The target is an MmcQ/YjbR family DNA-binding protein from an unclassified Clostridium.

Target sequence: MKKIKQFLEDSGIEFRAAEWGGSYFEDDRKNCRVSGLLVSFDGWLDPDASSKKAAFLQHMSRCRAYDVKPIRSYGIYSFRVLSVFDAARLDKYDREVSAAVDAFWMVEHAKRMQAARMA

Starting minibinder sequence: SEYERYREKAKQLIEEFPKVVEDLKEGRYMKPERKMIKDSLEKRSKKLTKFVKENKINDPYILQVIKNDKELIKLVEKIDA

This is the structural model for those sequences.
């Protein structure tokens, strides 16, 4: 956390940031423990937001330790900044949840097919 | 001009609006992201409302964004209540 924030501050780029840790989803049943920054630039109110965003992305590309993913933010340029290790952990979690959902529906489909045959 | 810039940005936001509503309802944002959206929309709504009032703007795109911003703010408040 402090290392990511310091790396961004070294850029000299004006940005908004919020720190977050613990669960990626704030649902008791979706506990994925990562930490990172939400970095944003106001694409509507700040006429320099696009150039700040470009400078930010260039600065982040200098270091392979961090993953930067854009977020749909309704006229705001927003990015999740994670360590590559936390990004991989999050990707694994997302795959495991998707696999569990698919497995559930496969079982439900089989139950319906069996019930139809017995009717 | 400032008016033309806002009008062009408003068209883009109107297209994005239903996708953001869906993402909020489906829990695809983290809490800090919802707060950032709400705080940014509160600022934008105030600025656009003042701009519309002072310049007597009747542009349907800008007026729709003001309405949509208020709707999103209420949705975030409901989710985070």
């Amino acid at each position: 956390m402090k290392k990511i924030k310091q790396f961004l501050e070294d850029s000299g780029i004006e940005f908004r940031a919020a720190e977050w840790g613990g669960s990626y989803f704030e649902d008791d049943r979706k506990n994925c423990r990562v930490s990172g920054l939400l970095v944003s630039f106001d694409g509507w109110l700040d006429p320099d937001a696009s150039s700040k965003k470009a400078a930010f992305l260039q600065h982040m590309s200098r270091c392979r330790a961090y993953d930067v993913k854009p977020i749909r933010s309704y006229g705001i340029y927003s990015f999740r900044v994670l360590s590559v290790f936390d990004a991989a952990r999050l990707d694994k979690y997302d795959r495991e949840v998707s696999a569990a959902v698919d497995a559930f529906w496969m079982v439900e489909h089989a139950k319906r097919m069996q019930a139809a045959r017995m009717a | 001009s400032e008016y033309e810039r806002y009008r062009e940005k408003a068209k883009q936001l109107i297209e994005e609006f239903p996708k953001v509503v869906e993402d909020l309802k489906e829990g695809r944002y983290m809490k800090p992201e919802r707060k950032m959206i709400k705080d940014s929309l509160e600022k934008r709504s105030k600025k656009l409302t003042k701009f519309v009032k002072e310049n007597k703007i009747n542009d349907p795109y800008i007026l729709q964004v003001i309405k949509n911003d208020k709707e999103l703010i209420k949705l975030v408040e409901k989710i985070d209540a």

All structures and outcomes here are computed predictions, not measurements.

What effect is Tyr29Arg expected to have on binding? It is expected to diminish it. In the starting binder, the loop residue Tyr29 packs against the target's Arg72 and hydrogen-bonds to its backbone. With arginine, no reliable complex is predicted, perhaps because a flexible positive chain replaces a ring beside another positive charge.

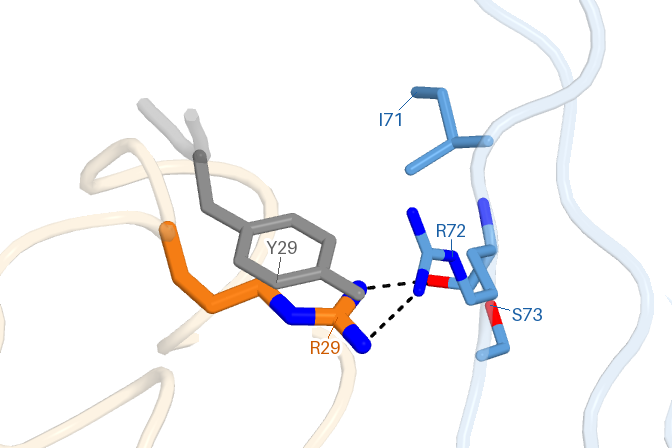
Tyr29Arg near the target's Ile71, Arg72 and Ser73, with the old side chain gray, the new one orange and target residues blue. Dashes in these pictures mark polar contacts in a single prediction; the text follows the consensus of the predictions, so the two can differ.

How does Tyr6Trp/Lys9Asp/Met30Phe/Asp69Glu alter recognition of the target? Predicted recognition improves, making this candidate the best design so far. In helix 1, Trp6 and Asp9 keep the packing on the target's Trp44, and position 9 now hydrogen-bonds to Trp44 instead of the Gly43 backbone. In the loop, Phe30 extends methionine's contact with the target's Trp20 to Arg80 and Leu90. In helix 3, the longer Glu69 rests on the target's Tyr74, which aspartate only grazes. Broader packing may help, but no single replacement can be credited.

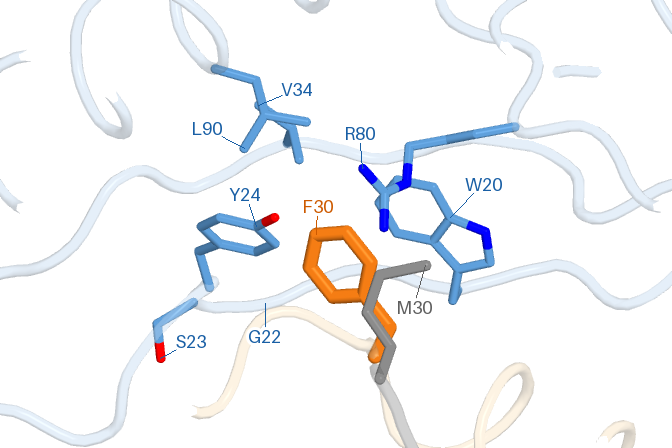
Met30Phe with target residues including Trp20, Arg80 and Leu90.

Does Met36Leu hurt binding? No, it is predicted to help, and it is carried forward. In helix 2, leucine keeps methionine's contacts with the target's Leu38 and Ser40 but drops Ser78, while the binder's Arg44 gains a salt bridge to the target's Asp42. A shorter, less flexible side chain may sit better on these strands.

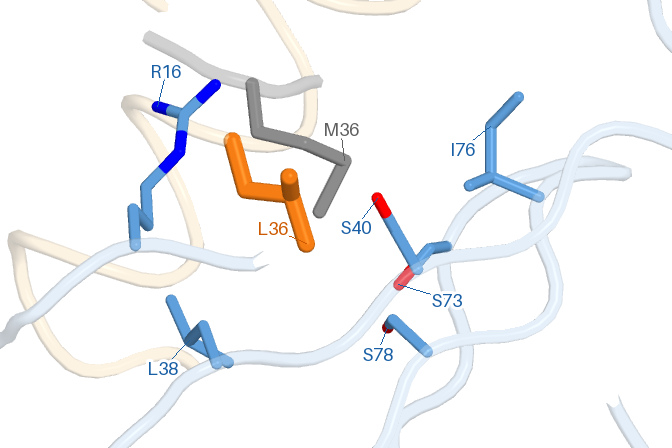
Met36Leu with target residues including Leu38, Ser40 and Ser78.

Is Val20Thr predicted to improve on the best design so far? Yes, and it too is kept. In helix 1, valine touches the target's Arg72 and Tyr74, whereas threonine touches only Tyr74. Arg72 switches its salt bridge from the binder's Asp23 to Glu16, and the binder's Tyr29 packs on the target's Ser73 instead of Arg72. A similarly sized but more polar residue may suit this charged neighbourhood.

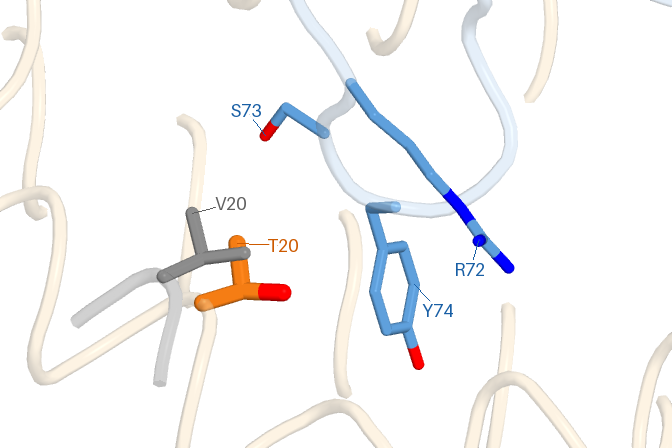
Val20Thr beside the target's Arg72, Ser73 and Tyr74.

Would Leu72Val be a gain or a loss for binding? A large predicted loss. The binder's Leu72 reaches from helix 3 to the target's Tyr74, but valine makes no lasting target contact. The binder shifts, and its Glu16 loses the salt bridge to the target's Arg72. Valine is probably too short to support the tyrosine ring.

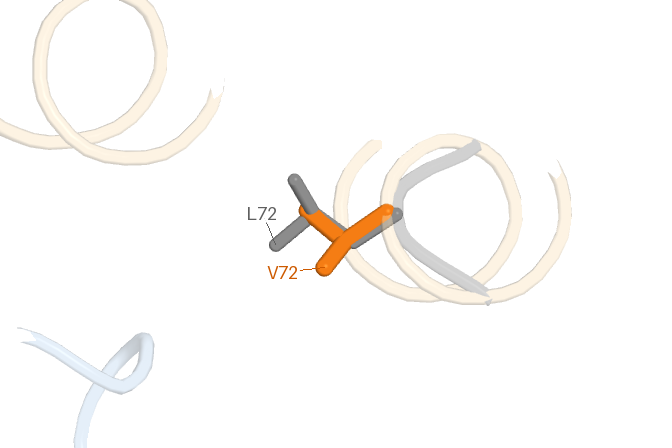
Leu72Val, with the old binder laid onto the new pose and no target residue close enough to draw.

Is Ile37Val worth making? Probably not, as binding is predicted to fall sharply. Ile37, in helix 2, lies against the target's Ser73. Valine meets Tyr74 instead, in a shifted pose where the binder's Leu13 leaves the target's Trp44 and Phe17 leaves Tyr74. Isoleucine's one extra carbon seems to help keep the surfaces aligned.

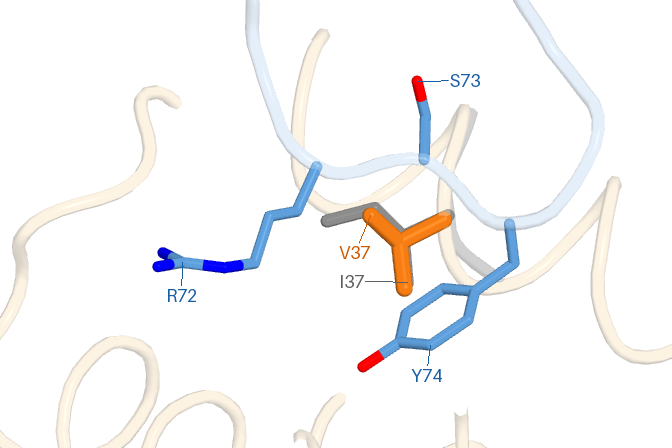
Ile37Val near the target's Arg72, Ser73 and Tyr74, with the old binder laid onto the new pose.

What is the expected effect of Ala10Glu? Binding is expected to weaken greatly. Ala10, in helix 1, only brushes the target's Trp44, yet glutamate leaves the binder without a dependable placement. There may be little room for a larger, charged group here.

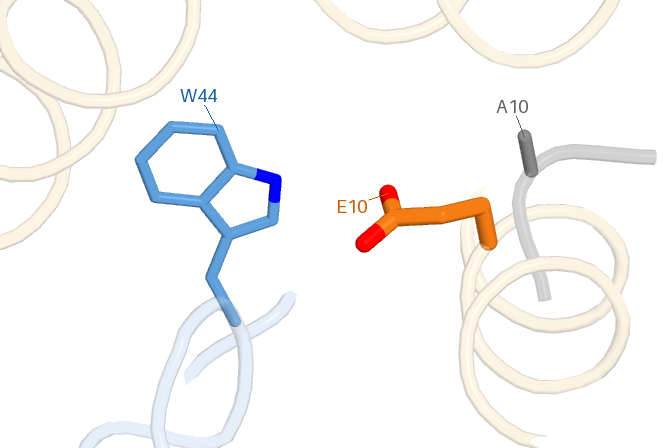
Ala10Glu beside the target's Trp44.

How does Glu33Asp change recognition? Predicted recognition becomes much worse. From helix 2, Glu33 hydrogen-bonds to the target's Trp20 and packs against Leu38 and Ile71. Aspartate preserves the charge but yields no convincing complex, suggesting that glutamate's reach matters.

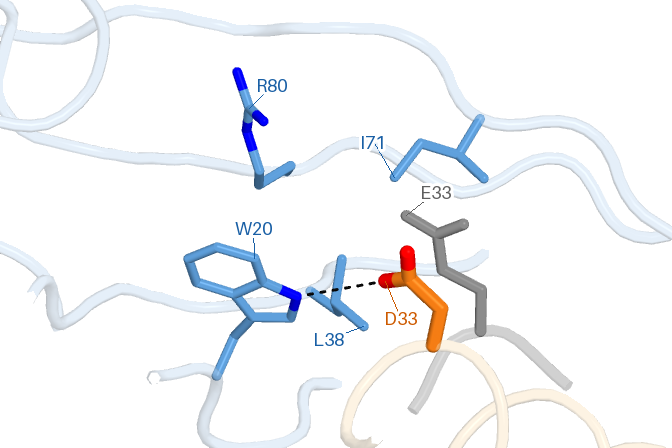
Glu33Asp among the target's Trp20, Leu38, Ile71 and Arg80.

Does Thr20Tyr hurt binding? Yes, severely, according to the prediction. The binder's Thr20 sits against the target's Tyr74, and with tyrosine in its place no trustworthy pose emerges. A site that accommodates valine and threonine is probably too tight for a ring.

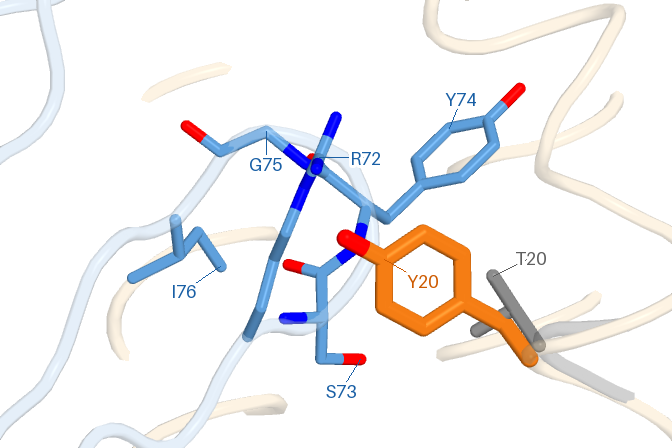
Thr20Tyr near the target's Arg72 to Ile76, with the variant laid onto the earlier design's pose.

Is Phe30Leu predicted to be an improvement? No, it is a long step backward. In the best design so far, the loop's Phe30 lies against the target's Trp20, Leu90 and Asp94. Leucine merely skims the target's Arg80, and the binder's Glu33 loses its hydrogen bond to Trp20. Leucine apparently lacks the reach and flat surface to cover this patch.

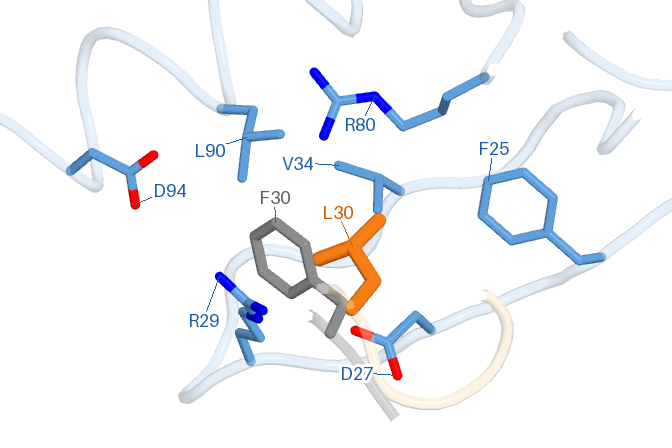
Phe30Leu with target residues including Arg80, Leu90 and Asp94.

Would Ile37Thr be a gain or a loss? A heavy loss is predicted. The binder's Ile37 packs on the target's Ser73, while threonine gives no reliable docking. Like valine, it keeps the branching but is smaller, so both results suggest a need for isoleucine's bulk.

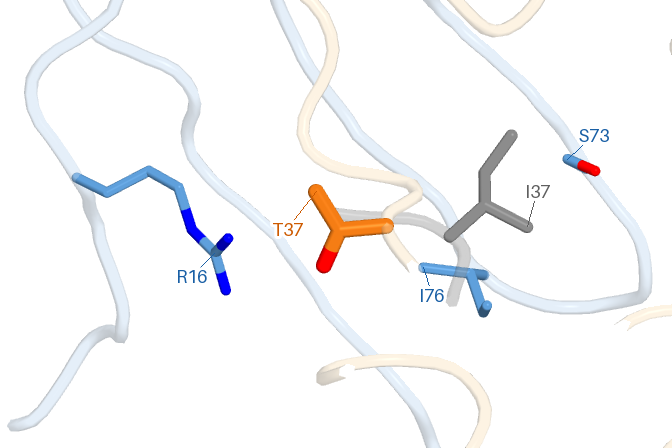
Ile37Thr near the target's Arg16, Ser73 and Ile76, with the variant laid onto the earlier design's pose.

Is Leu13Arg/Leu36Met/Leu41Ile/Leu48Ser worth making? Probably not, since predicted binding drops steeply. In helix 1, Arg13 keeps leucine's contact with the target's Tyr74 but exchanges Trp44 for Gly75. In helix 2, Met36 adds a contact with the target's Ile76, Ile41 moves from Ile76 to Tyr74, and Ser48 gives up Trp44. The binder's Arg44 and Asn68 also lose hydrogen bonds to Tyr74. Stripping two leucines from Trp44 is a plausible cause, though the replacements' effects cannot be separated.

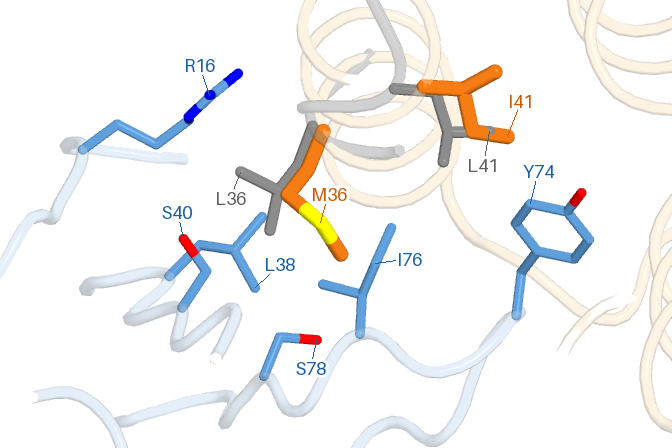
Leu36Met and Leu41Ile with target residues including Leu38, Ser40, Tyr74 and Ile76.

What should Arg44His do to binding? It is expected to reduce it greatly. The binder's Arg44, in helix 2, forms a salt bridge with the target's Asp42, packs on Trp44 and hydrogen-bonds to the backbone of Tyr74 and Gly75. Histidine retains only the packing, and the pose changes. Shorter and mostly uncharged, it probably cannot link these two target loops.

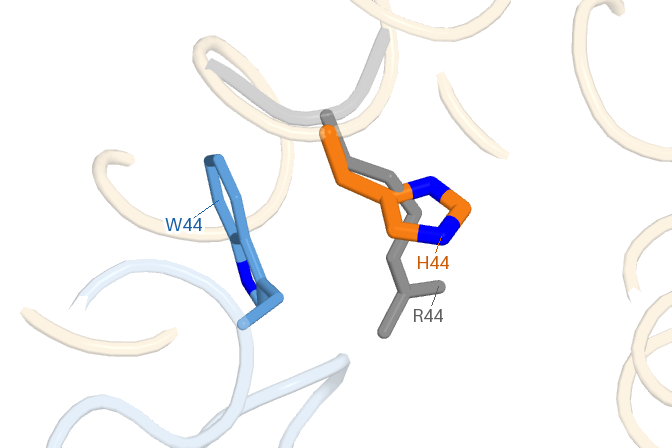
Arg44His beside the target's Trp44, with the old binder laid onto the new pose.

How does Leu13Gly affect recognition? Recognition is predicted to worsen sharply. From helix 1, Leu13 touches both Trp44 and Tyr74 of the target. Glycine hardly meets Tyr74, and the binder's Thr20 also loses that ring. Removing the side chain likely leaves a gap and may loosen the helix.

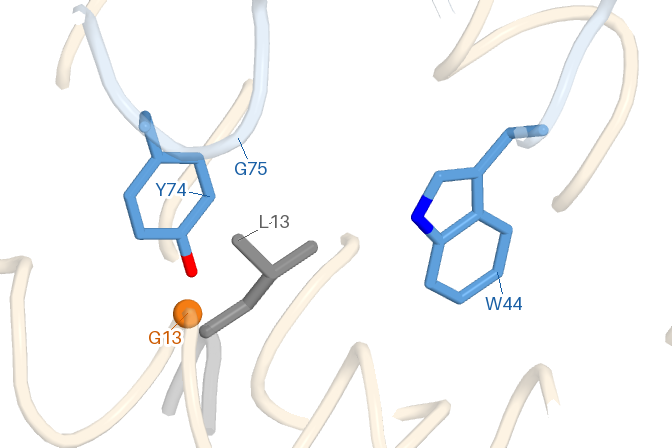
Leu13Gly near the target's Trp44, Tyr74 and Gly75.

Does Ala10Thr/Ile14Asp/Leu36Phe/Leu48Tyr hurt binding? Yes, the predicted harm is large. In helix 1, Thr10 grazes the target's Trp44 as alanine does, and Asp14 loses isoleucine's faint contact with the target's Tyr74. In helix 2, Phe36 adds the target's Ala17 and Ala18 to leucine's contacts, while Tyr48 trades packing on Trp44 for a hydrogen bond to its backbone and packing on Leu45. The binder's Glu16 loses its salt bridge. The added contacts do not rescue the candidate, and no one replacement can be blamed.

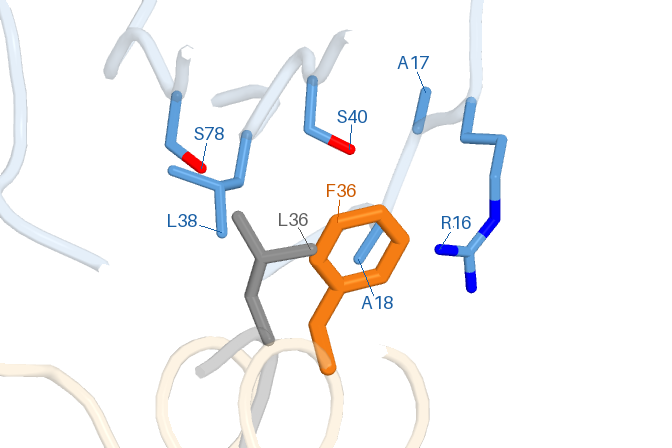
Leu36Phe with target residues including Arg16, Ala17, Ala18, Leu38 and Ser40.

Is Tyr29Phe predicted to improve on the best design so far? No, it falls far behind. The loop's Tyr29 packs on the target's Ile71 and Ser73 and hydrogen-bonds to Ser73 and the Arg72 backbone. Phenylalanine makes only glancing contact with Arg72, and the binder's Glu33 loses its bond to the target's Trp20. Together with the arginine result, this suggests that both ring and hydroxyl matter.

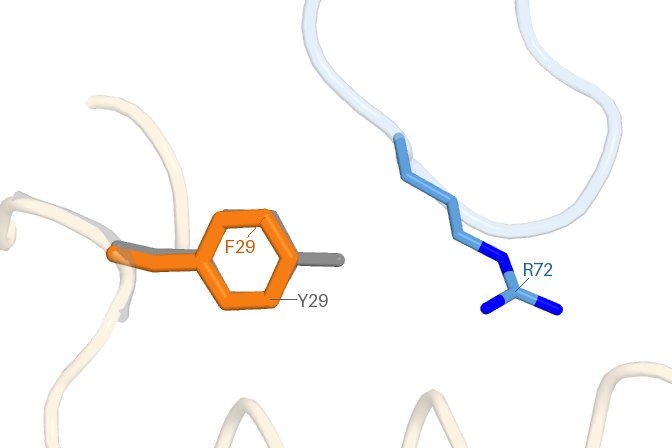
Tyr29Phe beside the target's Arg72, with the old binder laid onto the new pose.

Would Leu48Phe be a gain or a loss? A large loss is expected. Both side chains pack from helix 2 against the target's Trp44, but the binder's Lys47 loses its hydrogen bond to that residue's backbone, and Glu16 its salt bridge to the target's Arg72. The ring may fit less well, though the local contacts hardly explain so large a drop.

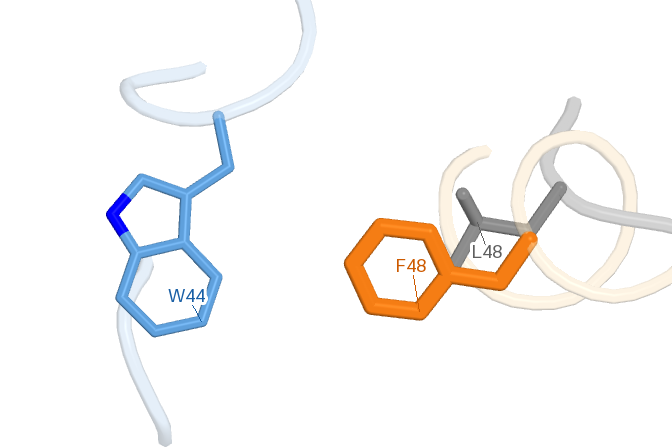
Leu48Phe beside the target's Trp44.

Is Ala10Pro worth making? Probably not, because predicted binding falls, though less steeply than with glutamate. Proline packs on the target's Trp44 more fully than alanine, but the binder moves, its Tyr29 leaving the target's Ser73 and its Glu33 leaving Ile71. Proline cannot donate a backbone hydrogen bond and may distort helix 1.

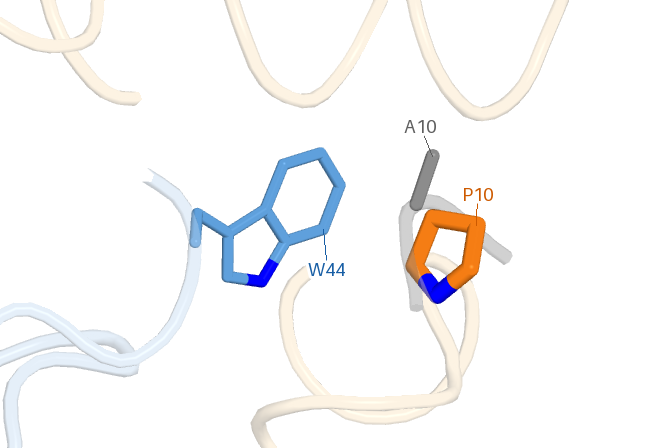
Ala10Pro beside the target's Trp44.

What is the expected effect of Glu33Met? Much weaker binding is expected. Methionine could in principle mimic glutamate's packing on the target's Leu38 and Ile71, but it is a poor hydrogen-bond partner for Trp20, and no credible pose results. Taken with aspartate, this suggests that the binder needs both length and a polar tip here.

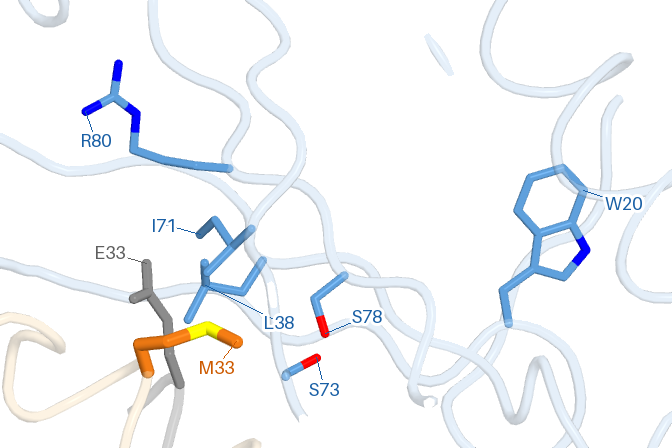
Glu33Met with target residues including Trp20, Leu38, Ile71 and Arg80.

The best design overall carries Tyr6Trp/Lys9Asp/Val20Thr/Met30Phe/Met36Leu/Asp69Glu. It is predicted to bind far better than the starting design, with a confidently modelled interface.

Final sequence: SEYERWREDAKQLIEEFPKTVEDLKEGRYFKPERKLIKDSLEKRSKKLTKFVKENKINDPYILQVIKNEKELIKLVEKIDA

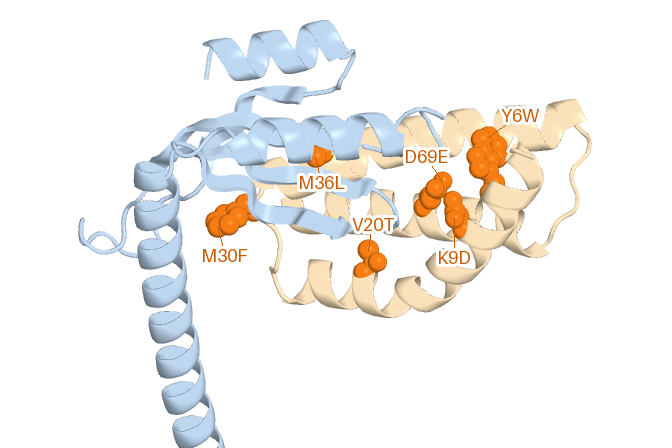
The final complex, with the target pale blue, the binder pale orange and side chains that differ from the start as orange spheres.

The predictions favor a binder that encloses the target's two loop aromatics, Trp44 and Tyr74. Binder Trp6, Asp9 and Leu48 pack on the first, Phe17, Thr20, Asn68, Glu69 and Leu72 on the second, and Leu13 on both. They favor leucine at binder positions 13, 48 and 72, alanine at 10 and a small polar residue at 20. Along the target's strands, they favor the binder's Phe30 against Trp20, Leu36 against Leu38 and Ile37 against Ser73.

The favored polar anchors combine reach with hydrogen bonding: the binder's Tyr29 to the target's Arg72 and Ser73, its Glu33 to Trp20, and its Arg44 to Asp42 and the backbone of Tyr74 and Gly75. The predictions disfavor shortening these anchors or removing their polar ends, shrinking the hydrophobic side chains at binder positions 13, 30, 37 and 72, putting large rings at 20 or 48, and placing glutamate or proline at 10.